Substitutions in a nanobody against a bacterial HigA antitoxin

The surface that the starting nanobody covered lay near the N-terminus of its target, a bacterial addiction module antidote protein of the HigA family. It comprised an extended loop and the adjoining helix, where aliphatic side chains sat among glutamates. All structures and binding effects described here were predicted by computation, and none was measured in a laboratory.

Target sequence: MIHEPLHPGEIIKELCINATGLTVTQVAKKLGVDRTTFSRLINGHAGISPEMAVRLSIALETPAAMWMNLQRDFDLYKAEKRRKKLRVEKITQAAA

Starting nanobody sequence: EVQLVESGGGLVQPGGSLRLSCAASGRTSRTLAMGWFRQAPGQEREFVALINLILGKTDYSDSAKGRFTISRDNAKNTVYLQMNSLKPEDTGVYFCAASRKLTRDMDYWGQGTQVTVSS

Backbone model:
Amino acid sequence: MIHEPLHPGEIIKELCINATGLTVTQVAKKLGVDRTTFSRLINGHAGISPEMAVRLSIALETPAAMWMNLQRDFDLYKAEKRRKKLRVEKITQAAA
Amino acid sequence: EVQLVESGGGLVQPGGSLRLSCAASGRTSRTLAMGWFRQAPGQEREFVALINLILGKTDYSDSAKGRFTISRDNAKNTVYLQMNSLKPEDTGVYFCAASRKLTRDMDYWGQGTQVTVSS
């Protein structure tokens, strides 16, 4: 059974807040963003932008692509839940 | 709910090596850490190793440092403990554990696998 992945913001909250004891304000300052911007991210109201992925990569010493992959997997999981409701026809390469 | 199944335990001579495996199944997408704990007869369960499933960073007890290596295979939802230079004091039941947090406060436990180090 495929299980729902965590929103990337939940992962960031665990890594940056719960595991460190830092406040939302302190982490936002370290990332160089508004507290509100960071708050929206960790509460699941915003996704990881490419710029945020770079900021996280610097702060946590990770590849920036890793953060974009987490966001991609979450977004794709949500889209795949609607697969059976999509009206899509197969594109055949038989003419080739 | 996450199910954890350990394997790879056994009897080994001092100085020998063993590789433990822990296969995770069920609702694993919310798991952030996996690790190994051990319990000798008459002793409390003690921490051995932990791996951050997101960052890949590892943490070890003092007794495990330099001898044990925790690793993972995300394609198989499996975590390993390579145990080298084994000593009689390493004898015990080794439990795989998983957590929804990056702490040693574990949410899920396996049944354990016996490791015996004796001549």

Residues are numbered sequentially along each chain, not by an antibody scheme. In the starting model, the binder's CDR1 ran along target residues His3, Glu4, Leu6, Glu10 and Glu14. CDR2 rested on Ile11 and Leu15, and CDR3 met Glu14, Leu15 and Ala19. Each step made substitutions in the incumbent, the best design up to that point, and was judged against it.

1. Carrying N52S, the binder was predicted to bind worse than the incumbent. Its Asn52, in CDR2, had only grazed the target's Leu15, and the serine variant could not be placed reliably. So slight a contact did not explain the loss, although the asparagine may have helped shape its loop.

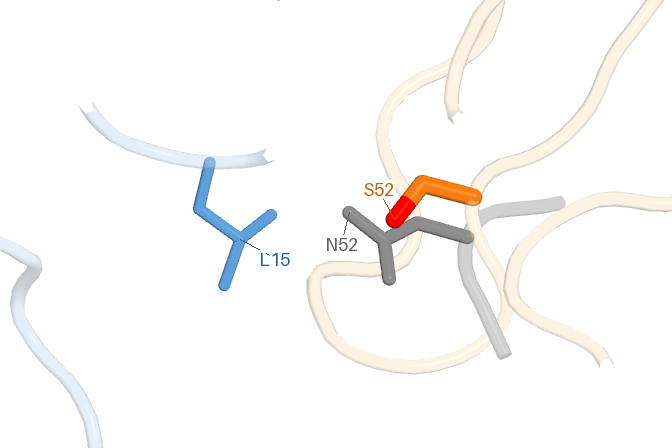
N52S beside target Leu15, with the old side chain gray, the new one orange and target residues blue, as in all close-ups. Each close-up shows one of several predicted models, with close polar atoms joined by dashes; a bond that most other predictions lack is treated as absent in the text.

2. With R27N/R30W, the binder was impaired in predicted binding. In CDR1, Arg27 had lain against the target's His3, while Arg30 had covered Leu6 and formed a salt bridge with Glu10. The variant's position was uncertain. Neither new residue could supply a positive charge, which may have mattered beside the glutamate.

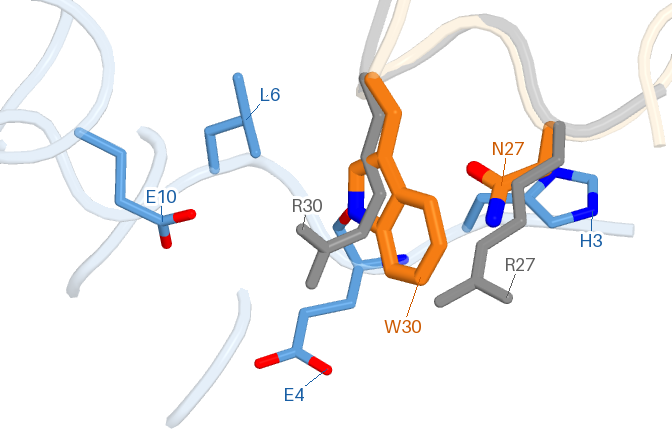
R27N/R30W laid onto the earlier design's pose, with target His3, Glu4, Leu6 and Glu10.

3. The R30W/L32M variant, modelled in complex with the target, was seemingly a weaker binder. It too gave up the salt bridge from Arg30, and it also replaced CDR1's Leu32, which had touched the target's Leu6 and Glu14. No dependable arrangement emerged to show where the new side chains lay.

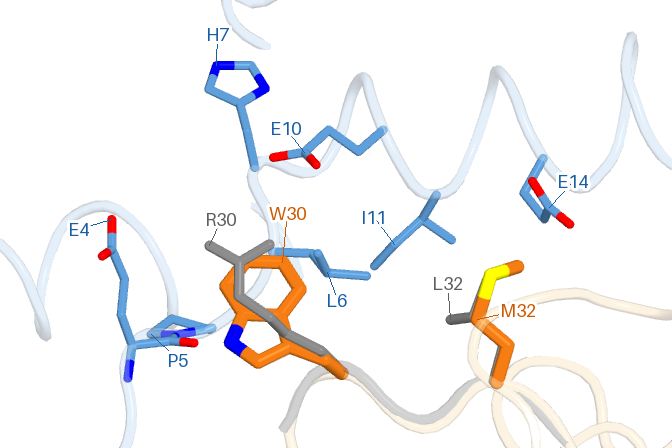
R30W/L32M laid onto the earlier design's pose, with target residues including Leu6, Glu10 and Glu14.

4. Modelling suggested that R27S/N52V loosened binding. Serine shortened the side chain that had rested on the target's His3, and valine replaced the polar asparagine near Leu15. The complex was poorly defined, and either substitution could have been responsible.

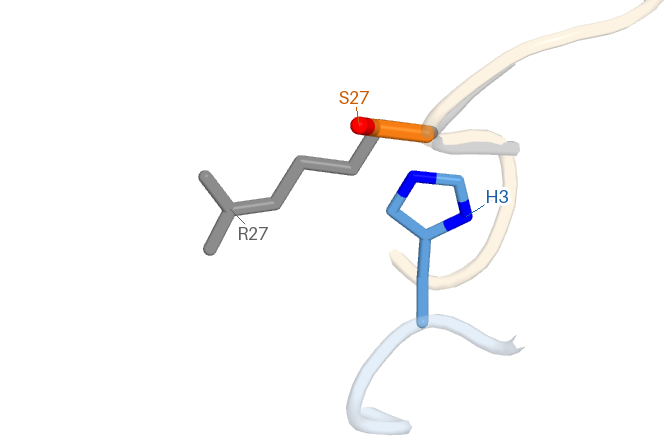
R27S laid onto the earlier design's pose, with target His3.

5. With I54A, the binder was expected to bind less well than the incumbent. Ile54 of CDR2 had nestled against Ile11 and Leu15 on the target helix. The variant found no clear placement, but a lone methyl group would probably have left much of that hydrophobic patch uncovered.

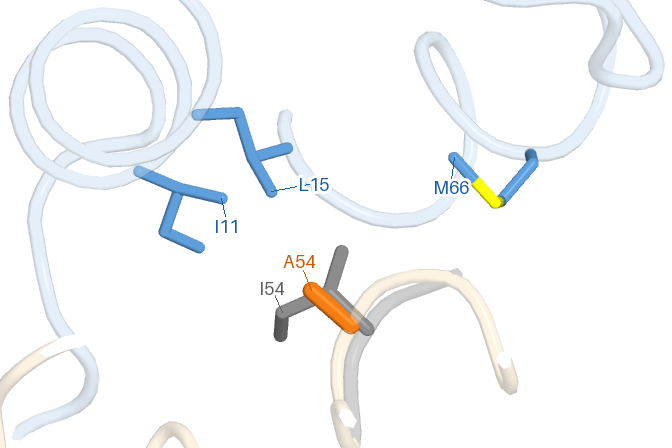
I54A laid onto the earlier design's pose, with target Ile11, Leu15 and Met66.

6. Carrying I54Y, the binder was essentially unchanged in predicted binding, and the incumbent stayed. Tyrosine's contacts could not be established. Its ring may have offered the target's Ile11 and Leu15 enough nonpolar surface to stand in for isoleucine, as alanine apparently had not.

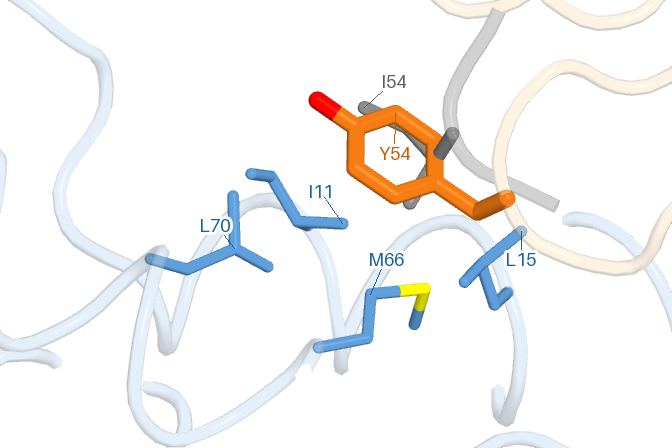
I54Y with target Ile11, Leu15, Met66 and Leu70.

7. The G26W/L55S variant appeared weaker in modelling. The backbone of Gly26, in CDR1, had hydrogen-bonded to the target's His3, and Leu55, in CDR2, had leaned on Leu15. Tryptophan could have constrained the loop, or serine could have exposed the hydrophobic patch, but the uncertain structure did not distinguish these possibilities.

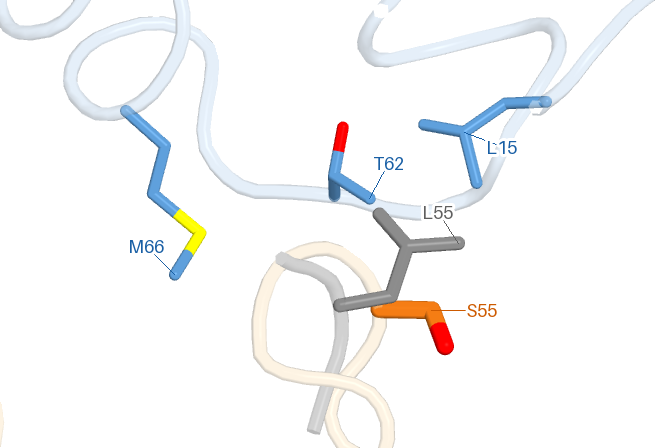
L55S with target Leu15, Thr62 and Met66.

8. The calculations suggested that L32M alone left binding much as it was, so it was not retained. Methionine resembles leucine in size and might have served similarly against the target's Leu6 and Glu14, though its placement was unresolved. This pointed to R30W as the likelier liability in step 3.

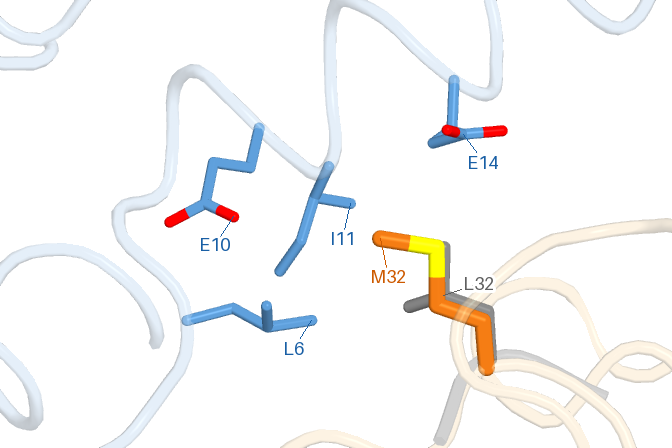
L32M with target Leu6, Glu10, Ile11 and Glu14.

9. Carrying K57L/K101R, the binder was predicted to bind more weakly. Lys57 in CDR2 had made no lasting contact, whereas Lys101 in CDR3 had lain against the target's Glu14. Arginine preserved the charge there, and with no trustworthy model of the variant the decline remained unexplained.

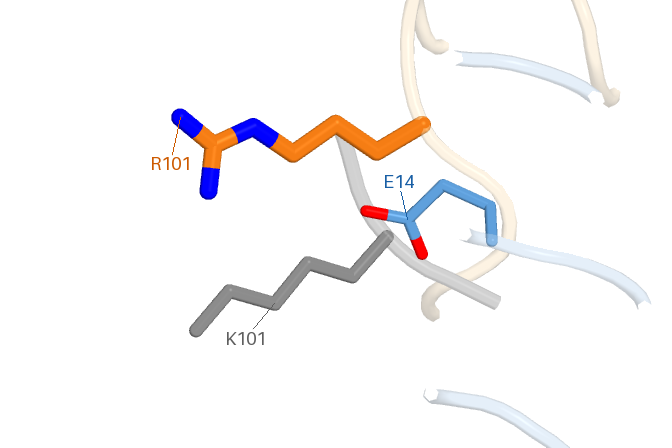
K101R with target Glu14.

10. With L55F, computed binding was impaired. The binder's leucine had fitted against the target's Leu15, and the phenylalanine variant did not settle into a definite position. Since both residues are hydrophobic, the ring's size or shape was a plausible cause.

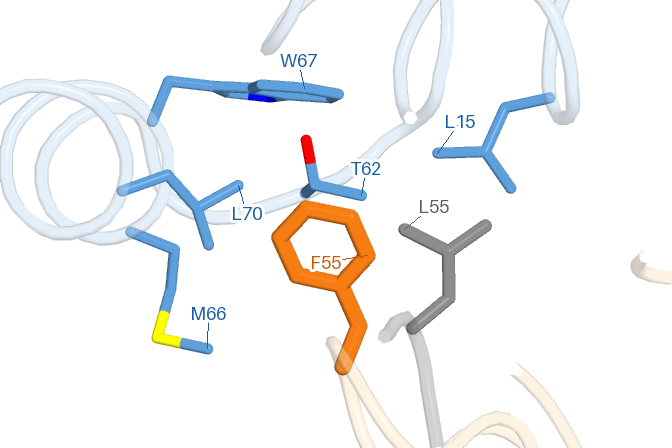
L55F with target Leu15, Thr62, Met66, Trp67 and Leu70.

11. The modelled R27Q/R30K/L55N variant was seemingly a poorer binder, and the starting design remained the incumbent. Glutamine replaced the arginine beside the target's His3, lysine kept a positive charge where Arg30 had met Glu10, and asparagine put a polar group where leucine had covered Leu15. The new contacts were undetermined, and no single substitution could be blamed.

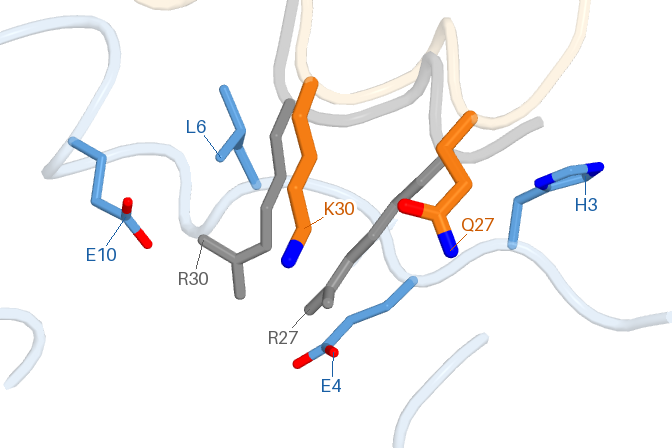
R27Q/R30K with target His3, Glu4, Leu6 and Glu10.

12. The modelled complex suggested that G26P/R27K/L102I tightened binding, and this variant became the incumbent. Pro26 lost glycine's hydrogen bond to the target's His3 and made no persistent contact, while Lys27 lay against Ile2 instead of His3. In CDR3, Ile102 kept the backbone hydrogen bond to Glu14 and the contact with Leu15, but lacked leucine's packing against Glu14 and Ala19. The binder's Leu32 now reached Ile11. Proline may have stiffened CDR1, but these shifts did not clearly account for the gain, which belonged to the substitutions as a group.

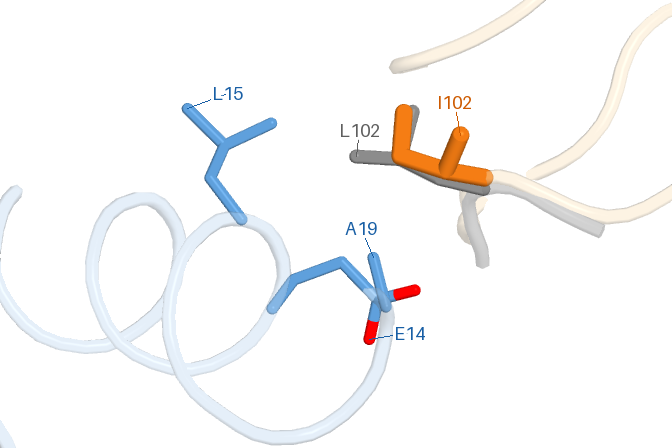
L102I with target Glu14, Leu15 and Ala19.

13. Carrying I54Y, the binder was predicted to bind better than the new incumbent, and the substitution was kept. Ile54 had by then been touching the target's Ile11, Leu15 and Met66, and tyrosine extended this coverage to Leu70. The gain came even though the binder's Leu32 lost Ile11 and Ile102 lost its hydrogen bond to Glu14. The ring probably bridged more of the hydrophobic surface formed by the target's helices. Its neutral result in step 6 suggested that this benefit depended on the substitutions made since.

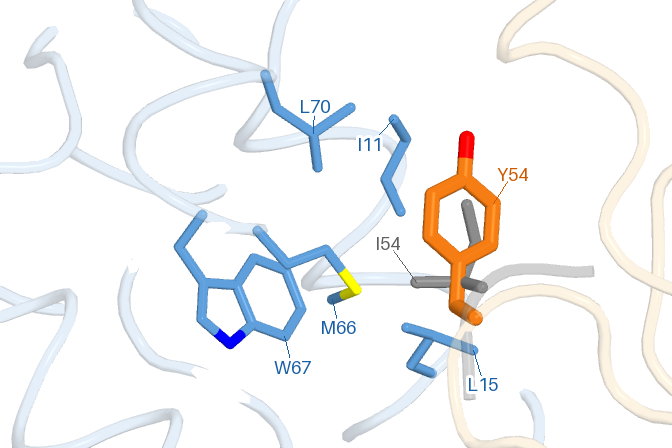
I54Y with target Ile11, Leu15, Met66, Trp67 and Leu70.

14. With R30S/Y54I/I102F, the binder was greatly impaired in predicted binding. Isoleucine at position 54 no longer reached the target's Leu70. Phe102 merely brushed Glu14, whereas Ile102 had been sitting against Leu15 and Ala19. Ser30 exchanged arginine's hydrogen bond to the Glu4 backbone for one to His3, and touched Pro5 as well as Leu6. Elsewhere, the binder's Leu32 gained Leu6 and Ile11, while Ser29 lost a hydrogen bond to the Leu6 backbone. The new CDR1 contacts apparently could not offset the losses.

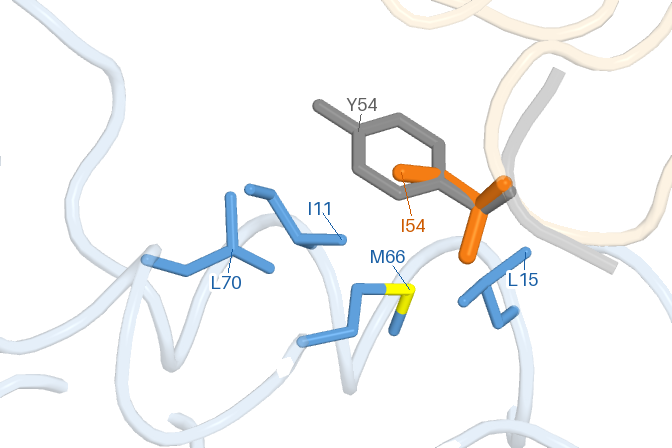
Y54I with target Ile11, Leu15, Met66 and Leu70.

15. The Y54I/I102L variant, modelled with the target, was seemingly a far weaker binder. Ile54 again fell short of the target's Leu70, and Leu102 lay against Glu14 and Leu15 rather than Leu15 and Ala19. Step 13 implicated the loss of tyrosine, although the differently branched leucine may have added to the cost.

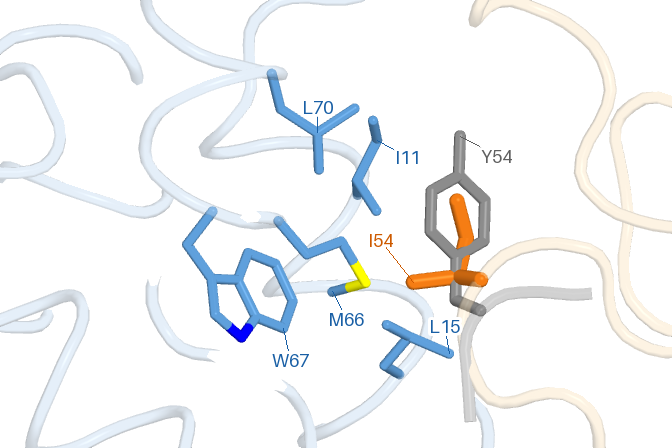
Y54I with target Ile11, Leu15, Met66, Trp67 and Leu70.

16. Modelling suggested that R30W/L32M strengthened binding, and both were carried forward. Trp30 stayed against the target's Leu6 but gave up arginine's hydrogen bond to the Glu4 backbone. Leu32 had touched only Glu14, whereas the flexible Met32 also reached Ile11 and Leu15, and the binder's Ile102 regained its backbone hydrogen bond to Glu14. The same pair had scored worse in step 3. By now, however, Arg30 no longer paired with Glu10, so replacing it may have cost less. Neither substitution was tested alone in this background.

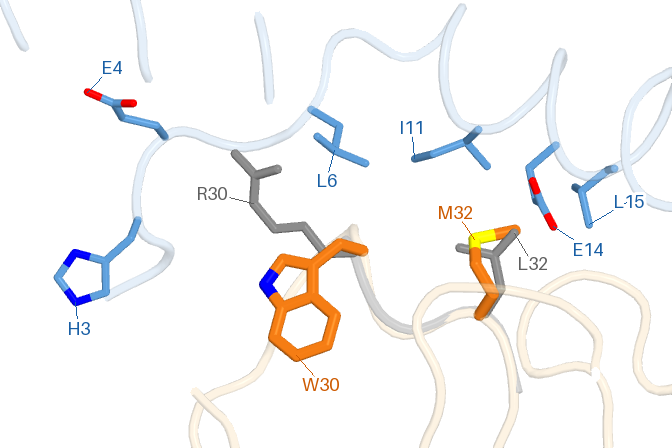
R30W/L32M with target His3, Glu4, Leu6, Ile11, Glu14 and Leu15.

The best design overall carried G26P/R27K/R30W/L32M/I54Y/L102I. It was predicted to bind far better than the starting nanobody, with moderate confidence in the modelled interface.

Final nanobody sequence: EVQLVESGGGLVQPGGSLRLSCAASPKTSWTMAMGWFRQAPGQEREFVALINLYLGKTDYSDSAKGRFTISRDNAKNTVYLQMNSLKPEDTGVYFCAASRKITRDMDYWGQGTQVTVSS

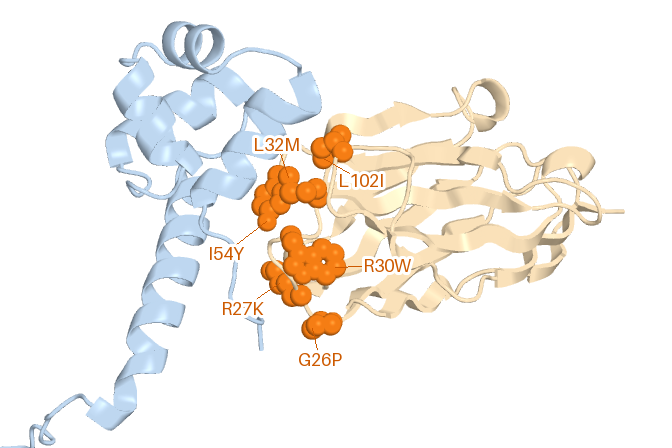
The whole final complex, with the target pale blue, the binder pale orange and the side chains that differ from the start as orange spheres.

The predictions favored a binder that covered the hydrophobic surface around the target's Leu15. The clearest single contribution came from tyrosine at binder position 54, which spanned Ile11, Leu15, Met66 and Leu70. Around it, the final design placed a flexible methionine at 32 against Ile11, Glu14 and Leu15, leucine at 55 against Leu15 and Leu60, and a β-branched isoleucine at 102 against Leu15 and Ala19. At the edges, Trp30 covered the target's Leu6 and Ser29 hydrogen-bonded to its backbone, while Glu14 met the side chain of Lys101 and the backbone of Ile102.

The predictions disfavored shrinking position 54, placing phenylalanine at 55 and exchanging Asn52 for serine. Polar residues at 55 and phenylalanine or a return to leucine at 102 also fared poorly, though only in combination with other substitutions. Tyr54 and the Trp30/Met32 pair were favored only after other positions had changed, so these preferences are best applied together.